# Nanobody substitutions against a DUF1488 protein

The target is a DUF1488 domain-containing protein from Burkholderiaceae.

Target sequence: MVYPIGPKVADVGDDVGVQFDYLIAGSSQAFVVTRQALEEHFKLNVAGLGEDLRDAALYEAFLQGWQRIRNVAARRSAMPNDGRIILDTGDF

Starting nanobody, numbered sequentially along the chain: QVQLQESGGGLVQPGGSLRLSCAASGFTFKVVQTSWVRQAPGEGREWVSYIVGLTGYIYYADSVKGRFTIARDNVKNTLYLLMDSLKSDDTAVYYCARAIFVRLSSGGTELEWVWGQGTQVTVSS

Modelled complex:
């Protein structure tokens, strides 16, 4: 079983997401799961949180959703945007 | 500085039980996941079970569901794995691992994994 290596909070447009790398056909590909997708599918709630607690919540939602997120990433064939493939609400 | 130390491993017959413990020192509020991972001889590491911090979400690998129970004691800063109905396939070194986040020099954050030394579990008839 694969676990995520080096996920980080990253900008996505005017918002944020959790960026991670995943191996696709022998090559590493960057993906980002948007905050909106994490809220809708993986129980993220950041209302009223300061920056450190917000980031902790983002990581917790990401880790809670990791099995599904990696399965979606493994099947994604979209063109990268700025080197990253965006996984948004509709991708789950 | 977070340090993790596993204990409770040993030799047990099939069908037996063990309780593993993982004592943590240097605990911080930045811990987002605490987990058990195992590695059998000649195999890669396998996630056995984990607890996601604030939400309390619990994961079990299919191979251990119904037989293993993860629990944590926040007062003692200790993670447990209760293993019942052990099989020869459960033979492995069991590691405690934690995900924390750290602030990067670029201003963002990144997840980092902290690992213990491991404890051997051997199930043999």

All structures and binding effects described here are computed predictions, not measurements.

## CDR3 around target P7, Y59 and L63

Mutant 1 carries L111K. In the starting design, the first baseline, binder L111 rests against target P7, Y59 and L63 and forms a backbone-to-backbone hydrogen bond with P7. What is the predicted effect on complex formation?

Prediction: Complex formation is strongly disfavoured, and no reliable bound arrangement emerges. Lysine probably pays a heavy price for bringing a charge among largely nonpolar neighbours.

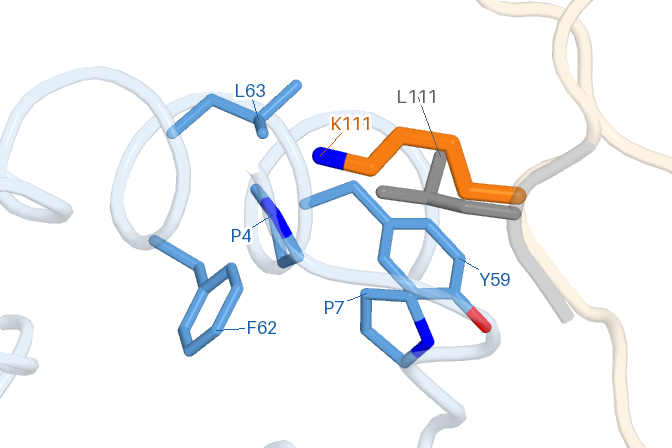
L111K laid onto the baseline pose, with the old side chain gray, the new one orange, and target residues including P7, Y59 and L63 blue. Each close-up shows one of several predicted models, with close polar atoms joined by dashes; the text goes by what most predictions agree on, which may be fewer bonds.

Mutant 2 carries T109E. Binder T109 hydrogen-bonds to target D55 and Y59, and also meets Y59 through packing and a backbone hydrogen bond. Does predicted binding improve on the baseline?

Prediction: No, modelled binding declines sharply, and the binder cannot be placed with confidence. Glutamate lacks threonine's hydroxyl donor and would probably repel target D55.

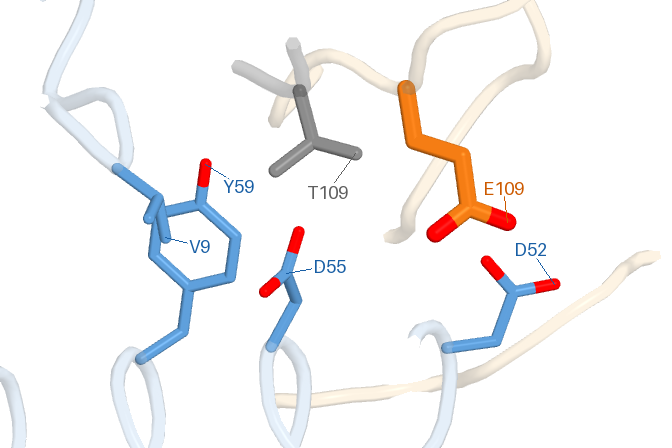
T109E laid onto the baseline pose, beside target V9, D52, D55 and Y59.

Mutant 3 carries A99I. Binder A99 only grazes target L63. For predicted binding, is this an upgrade or a downgrade?

Prediction: A downgrade. With no dependable pose, contacts cannot explain the result, although the site may lack room for a larger, branched side chain.

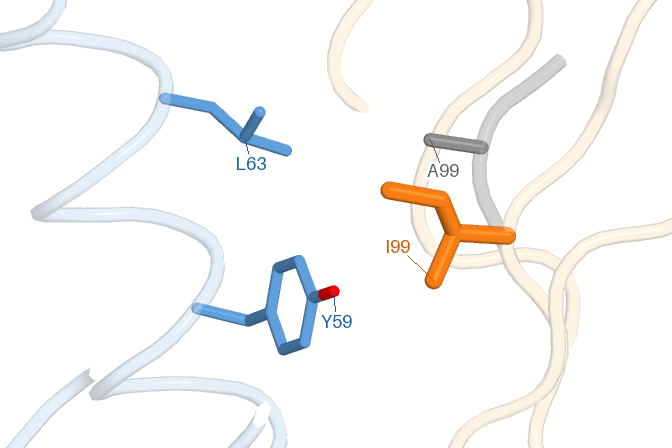
A99I with target Y59 and L63.

Mutant 4 carries L111V, shortening the binder leucine that lies against target P7, Y59 and L63. Is the target expected to be held more firmly than by the baseline?

Prediction: No, it is expected to be held less firmly, and the binder's placement is uncertain. Valine is still nonpolar but may be too short to span these neighbours, which suggests that shape matters as well as hydrophobicity.

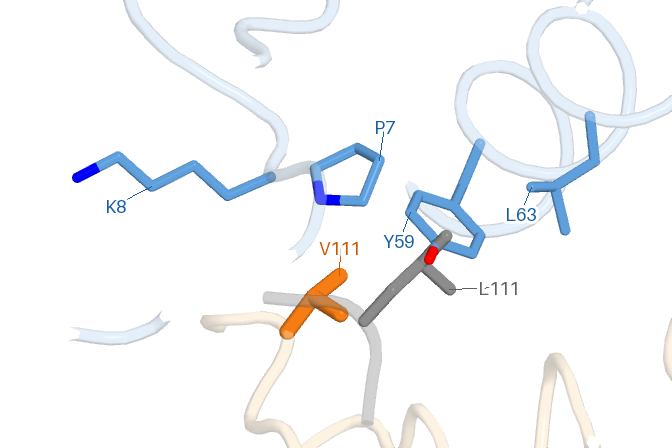
L111V with target P7, K8, Y59 and L63.

Mutant 5 carries E110N. Binder E110 lies against target G6 and K8 and makes a backbone hydrogen bond to target Y59. How is complex formation predicted to respond?

Prediction: It is disfavoured. N110 only brushes target P7, K8 and Y59, and the hydrogen bond is gone. Because that bond comes from the backbone, asparagine may be shifting the loop itself.

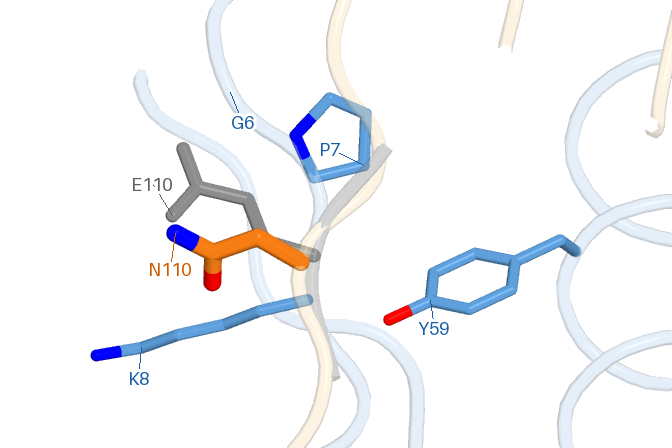
E110N with target G6, P7, K8 and Y59.

## CDR2 near target L63 and Q67

Mutant 6 carries Y50T. Binder Y50 makes only glancing contact with target L63 and Q67. Compared with the baseline, does modelled binding improve?

Prediction: No, it falls steeply, leaving no trustworthy pose. The tyrosine's light contacts do not explain so large a loss. Its ring may instead support the binder's own loops.

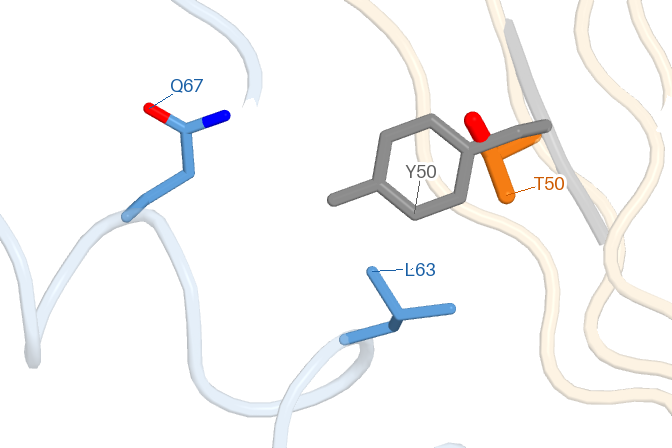
Y50T laid onto the baseline pose, near target L63 and Q67.

## CDR3 along the target helix and neighbouring loop

Mutant 7 carries T109V, putting a methyl in place of the hydroxyl on the binder threonine that hydrogen-bonds to target D55 and Y59. Is this a predicted upgrade or downgrade?

Prediction: A large downgrade, with no well-defined complex. Valine is nearly the same size and shape as threonine, so the missing hydroxyl and its hydrogen bonds are the likely cause.

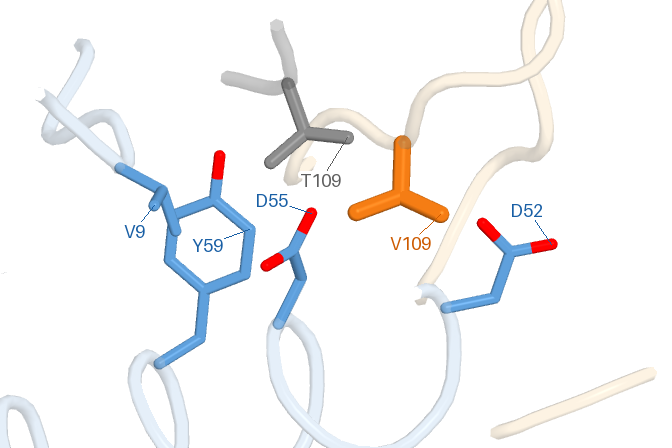
T109V with target V9, D52, D55 and Y59.

Mutant 8 carries T109Y, exchanging the same binder threonine, the partner of target D55 and Y59, for an aromatic residue with a hydroxyl. Is the target predicted to be bound more firmly?

Prediction: No, far less firmly, and the modelled pose is unreliable. Tyrosine holds its hydroxyl much farther from the backbone. Taken with glutamate and valine, this suggests that the site needs a hydrogen-bond donor on a small side chain.

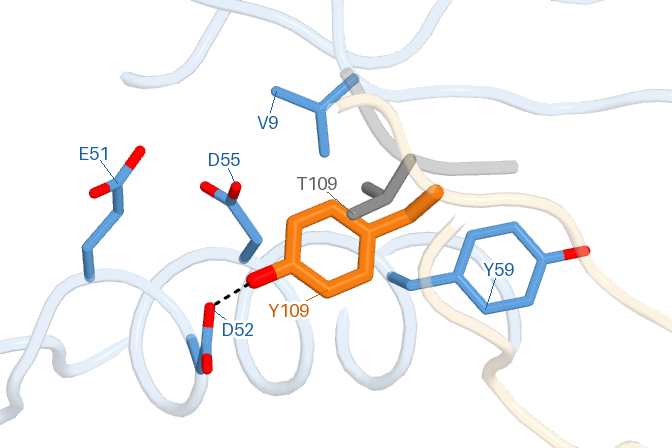
T109Y with target V9, E51, D52, D55 and Y59.

Mutant 9 carries F101R. Binder F101 leans on the target helix at D52, A56 and Y59. What outcome is expected for complex formation?

Prediction: It is strongly disfavoured, and no convincing pose is found. Although acidic residues are close by, target A56 and the Y59 ring offer a mostly nonpolar surface that probably suits a long, charged side chain poorly.

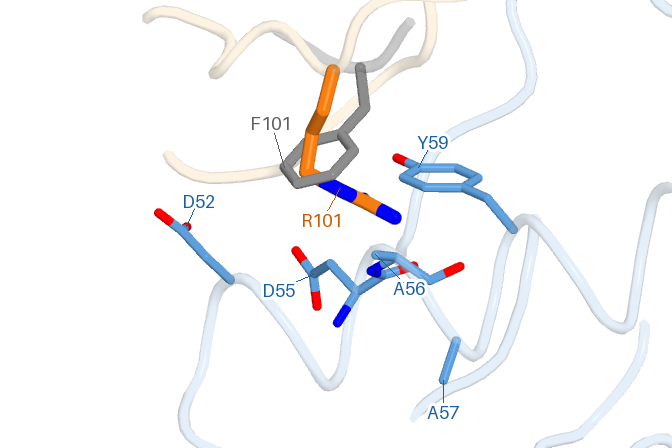
F101R laid onto the baseline pose, beside target D52, D55, A56 and Y59.

Mutant 10 carries R103E. Binder R103 forms salt bridges with target E51 and D52. Is predicted binding better than the baseline's?

Prediction: No, computed binding declines greatly, and the bound arrangement is left in doubt. Reversing the charge probably turns attraction to this acidic pair into repulsion.

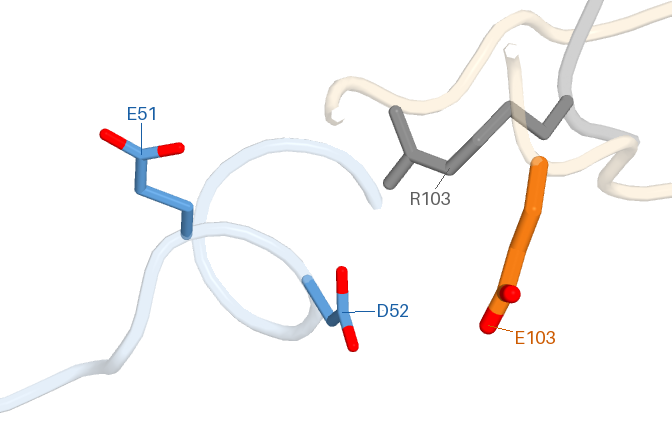
R103E with target E51 and D52.

Mutant 11 carries F101Y, adding a hydroxyl to the binder ring that contacts target D52, A56 and Y59. Is it an upgrade or a downgrade for modelled binding?

Prediction: Neither; it is a sideways move. Y101 keeps target A56 and Y59 but no longer packs against D52, and binder E110 loses its packing with target K8. The hydroxyl seems tolerated without finding a hydrogen-bond partner on the target. The baseline keeps F101.

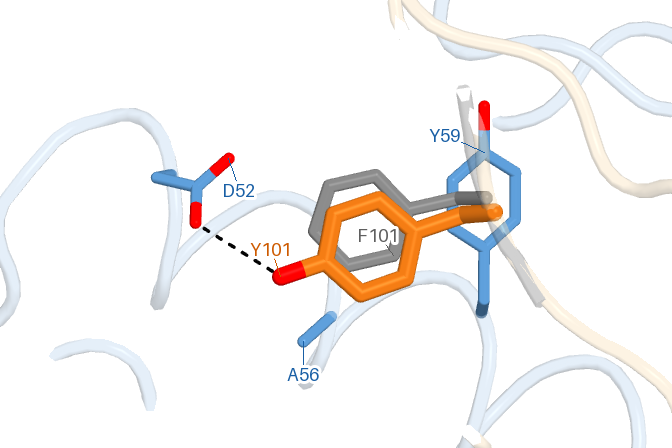
F101Y with target D52, A56 and Y59.

Mutant 12 carries E110S. The binder glutamate touches target G6 and K8, while its backbone bonds to target Y59. Is a firmer hold on the target expected?

Prediction: No, the predicted hold is about as firm, and the starting design remains the baseline. S110 gives up the packing but keeps the backbone bond. Binder F101 gains contact with target D55, while binder W113 loses its packing against target Y3. The contrast with asparagine suggests that the backbone bond matters more than the glutamate's charge.

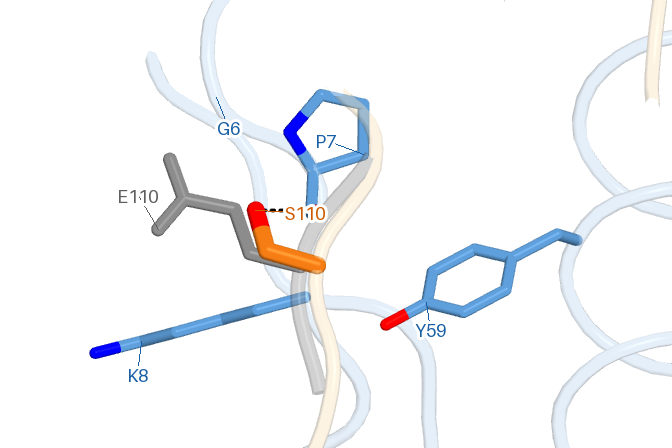
E110S with target G6, P7, K8 and Y59.

Mutant 13 carries F101V, replacing the binder ring over target D52, A56 and Y59 with a small, branched side chain. What is the predicted outcome for complex formation?

Prediction: It is strongly favoured, and F101V enters the baseline. V101 retains target A56 and Y59 but not D52. Packing is also lost between binder Y57 and target Q64 and between binder T109 and target Y59, as is the hydrogen bond from binder W113 to the target P4 backbone. These losses do not explain the gain. A compact nonpolar group may sit against the helix more comfortably than either a ring or arginine.

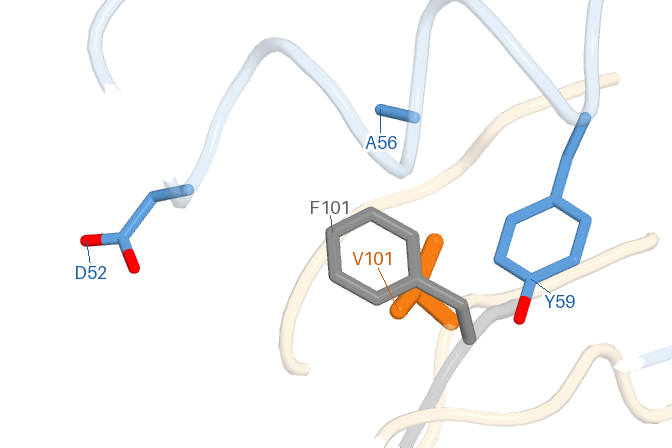
F101V with target D52, A56 and Y59.

## CDR3 and CDR2 around target L63

Mutant 14 adds A99L to the F101V baseline, where binder A99 still just skims target L63. Should we expect an upgrade or a downgrade in binding?

Prediction: A large downgrade. L99 scarcely reaches target Y3 and L63. Binder Q33 gains packing and a hydrogen bond with target Y3, and binder Y57 regains target Q64. However, binder V32 and V52 lose their packing against target Y59 and Q64 respectively, and binder E110 loses its backbone bond to target Y59. As with isoleucine, extra bulk probably displaces the surrounding loops.

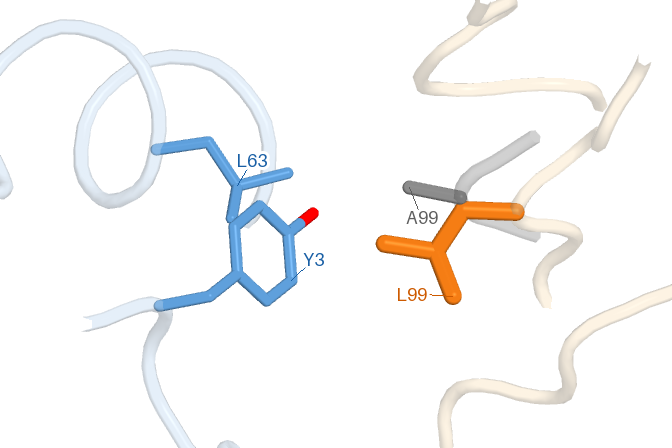
A99L with target Y3 and L63.

Mutant 15 adds L111F to the same baseline, enlarging the binder leucine nestled among target P7, Y59 and L63. Does computed binding improve?

Prediction: No, it drops markedly, and the binder has no clear placement. The rigid ring may be too bulky. Together with lysine and valine, it points to a site that selects for leucine's size and shape as well as its nonpolar character.

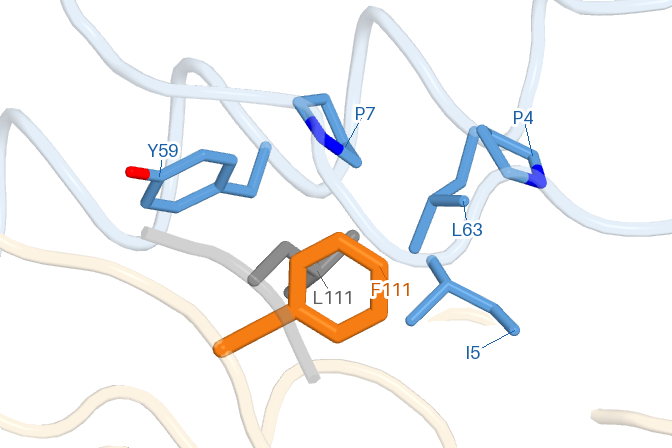
L111F with target P4, I5, P7, Y59 and L63.

Mutant 16 adds V52M to the F101V baseline, in which binder V52 of CDR2 contacts target E60 and Q64. Is the target predicted to be held more firmly?

Prediction: Yes, the modelled hold is firmer, and V52M is kept. M52 retains both contacts and also reaches target L63. Binder Q33 gains a hydrogen bond to target Y3, and binder T55 gains side-chain and backbone hydrogen bonds to target E60. The longer, flexible methionine probably covers the helix better and helps its neighbours settle.

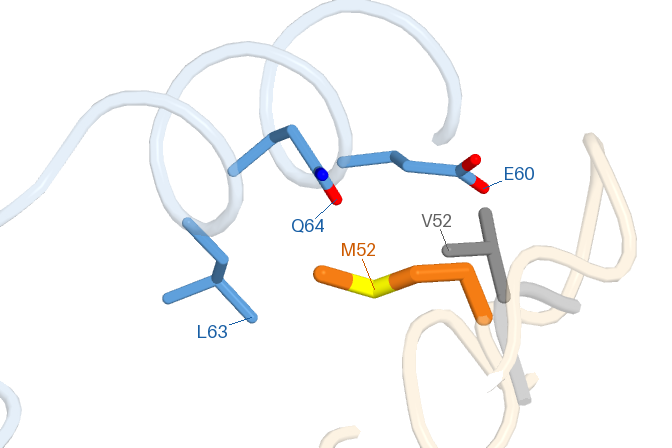
V52M with target E60, L63 and Q64.

## The whole interface

The best design overall is F101V + V52M. It is predicted to bind far better than the starting design, and its interface is modelled with confidence.

Final sequence: QVQLQESGGGLVQPGGSLRLSCAASGFTFKVVQTSWVRQAPGEGREWVSYIMGLTGYIYYADSVKGRFTIARDNVKNTLYLLMDSLKSDDTAVYYCARAIVVRLSSGGTELEWVWGQGTQVTVSS

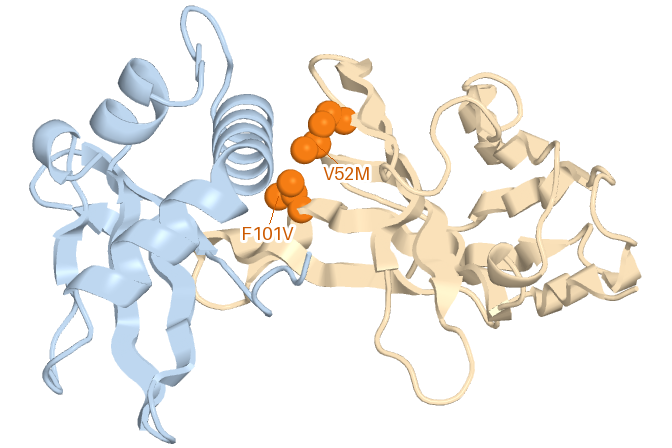
The final complex, with the target pale blue, the binder pale orange, and the side chains of F101V + V52M as orange spheres.

The predictions favour a binder that covers the target helix at A56, Y59, E60 and L63 with nonpolar side chains of well-matched size. Among those tried, that means compact valine at binder position 101, leucine at 111 and the longer methionine at 52. Binder V32 adds to this surface, while W47 and W113 lie against target Y3, although no mutant tests these residues.

For polar contacts, the predictions favour threonine's small hydroxyl-bearing side chain at binder position 109, facing target D55 and Y59, and a positive charge at 103, facing target D52. Binder position 110 accepts glutamate or serine, both of which keep the backbone hydrogen bond to target Y59.

They argue against acidic residues at binder positions 103 and 109, removing or extending the hydroxyl at 109, positive charges at 101 and 111, resizing L111, and asparagine at 110. They also favour keeping binder A99 small and Y50 in place, since a residue that hardly touches the target is not necessarily free to change.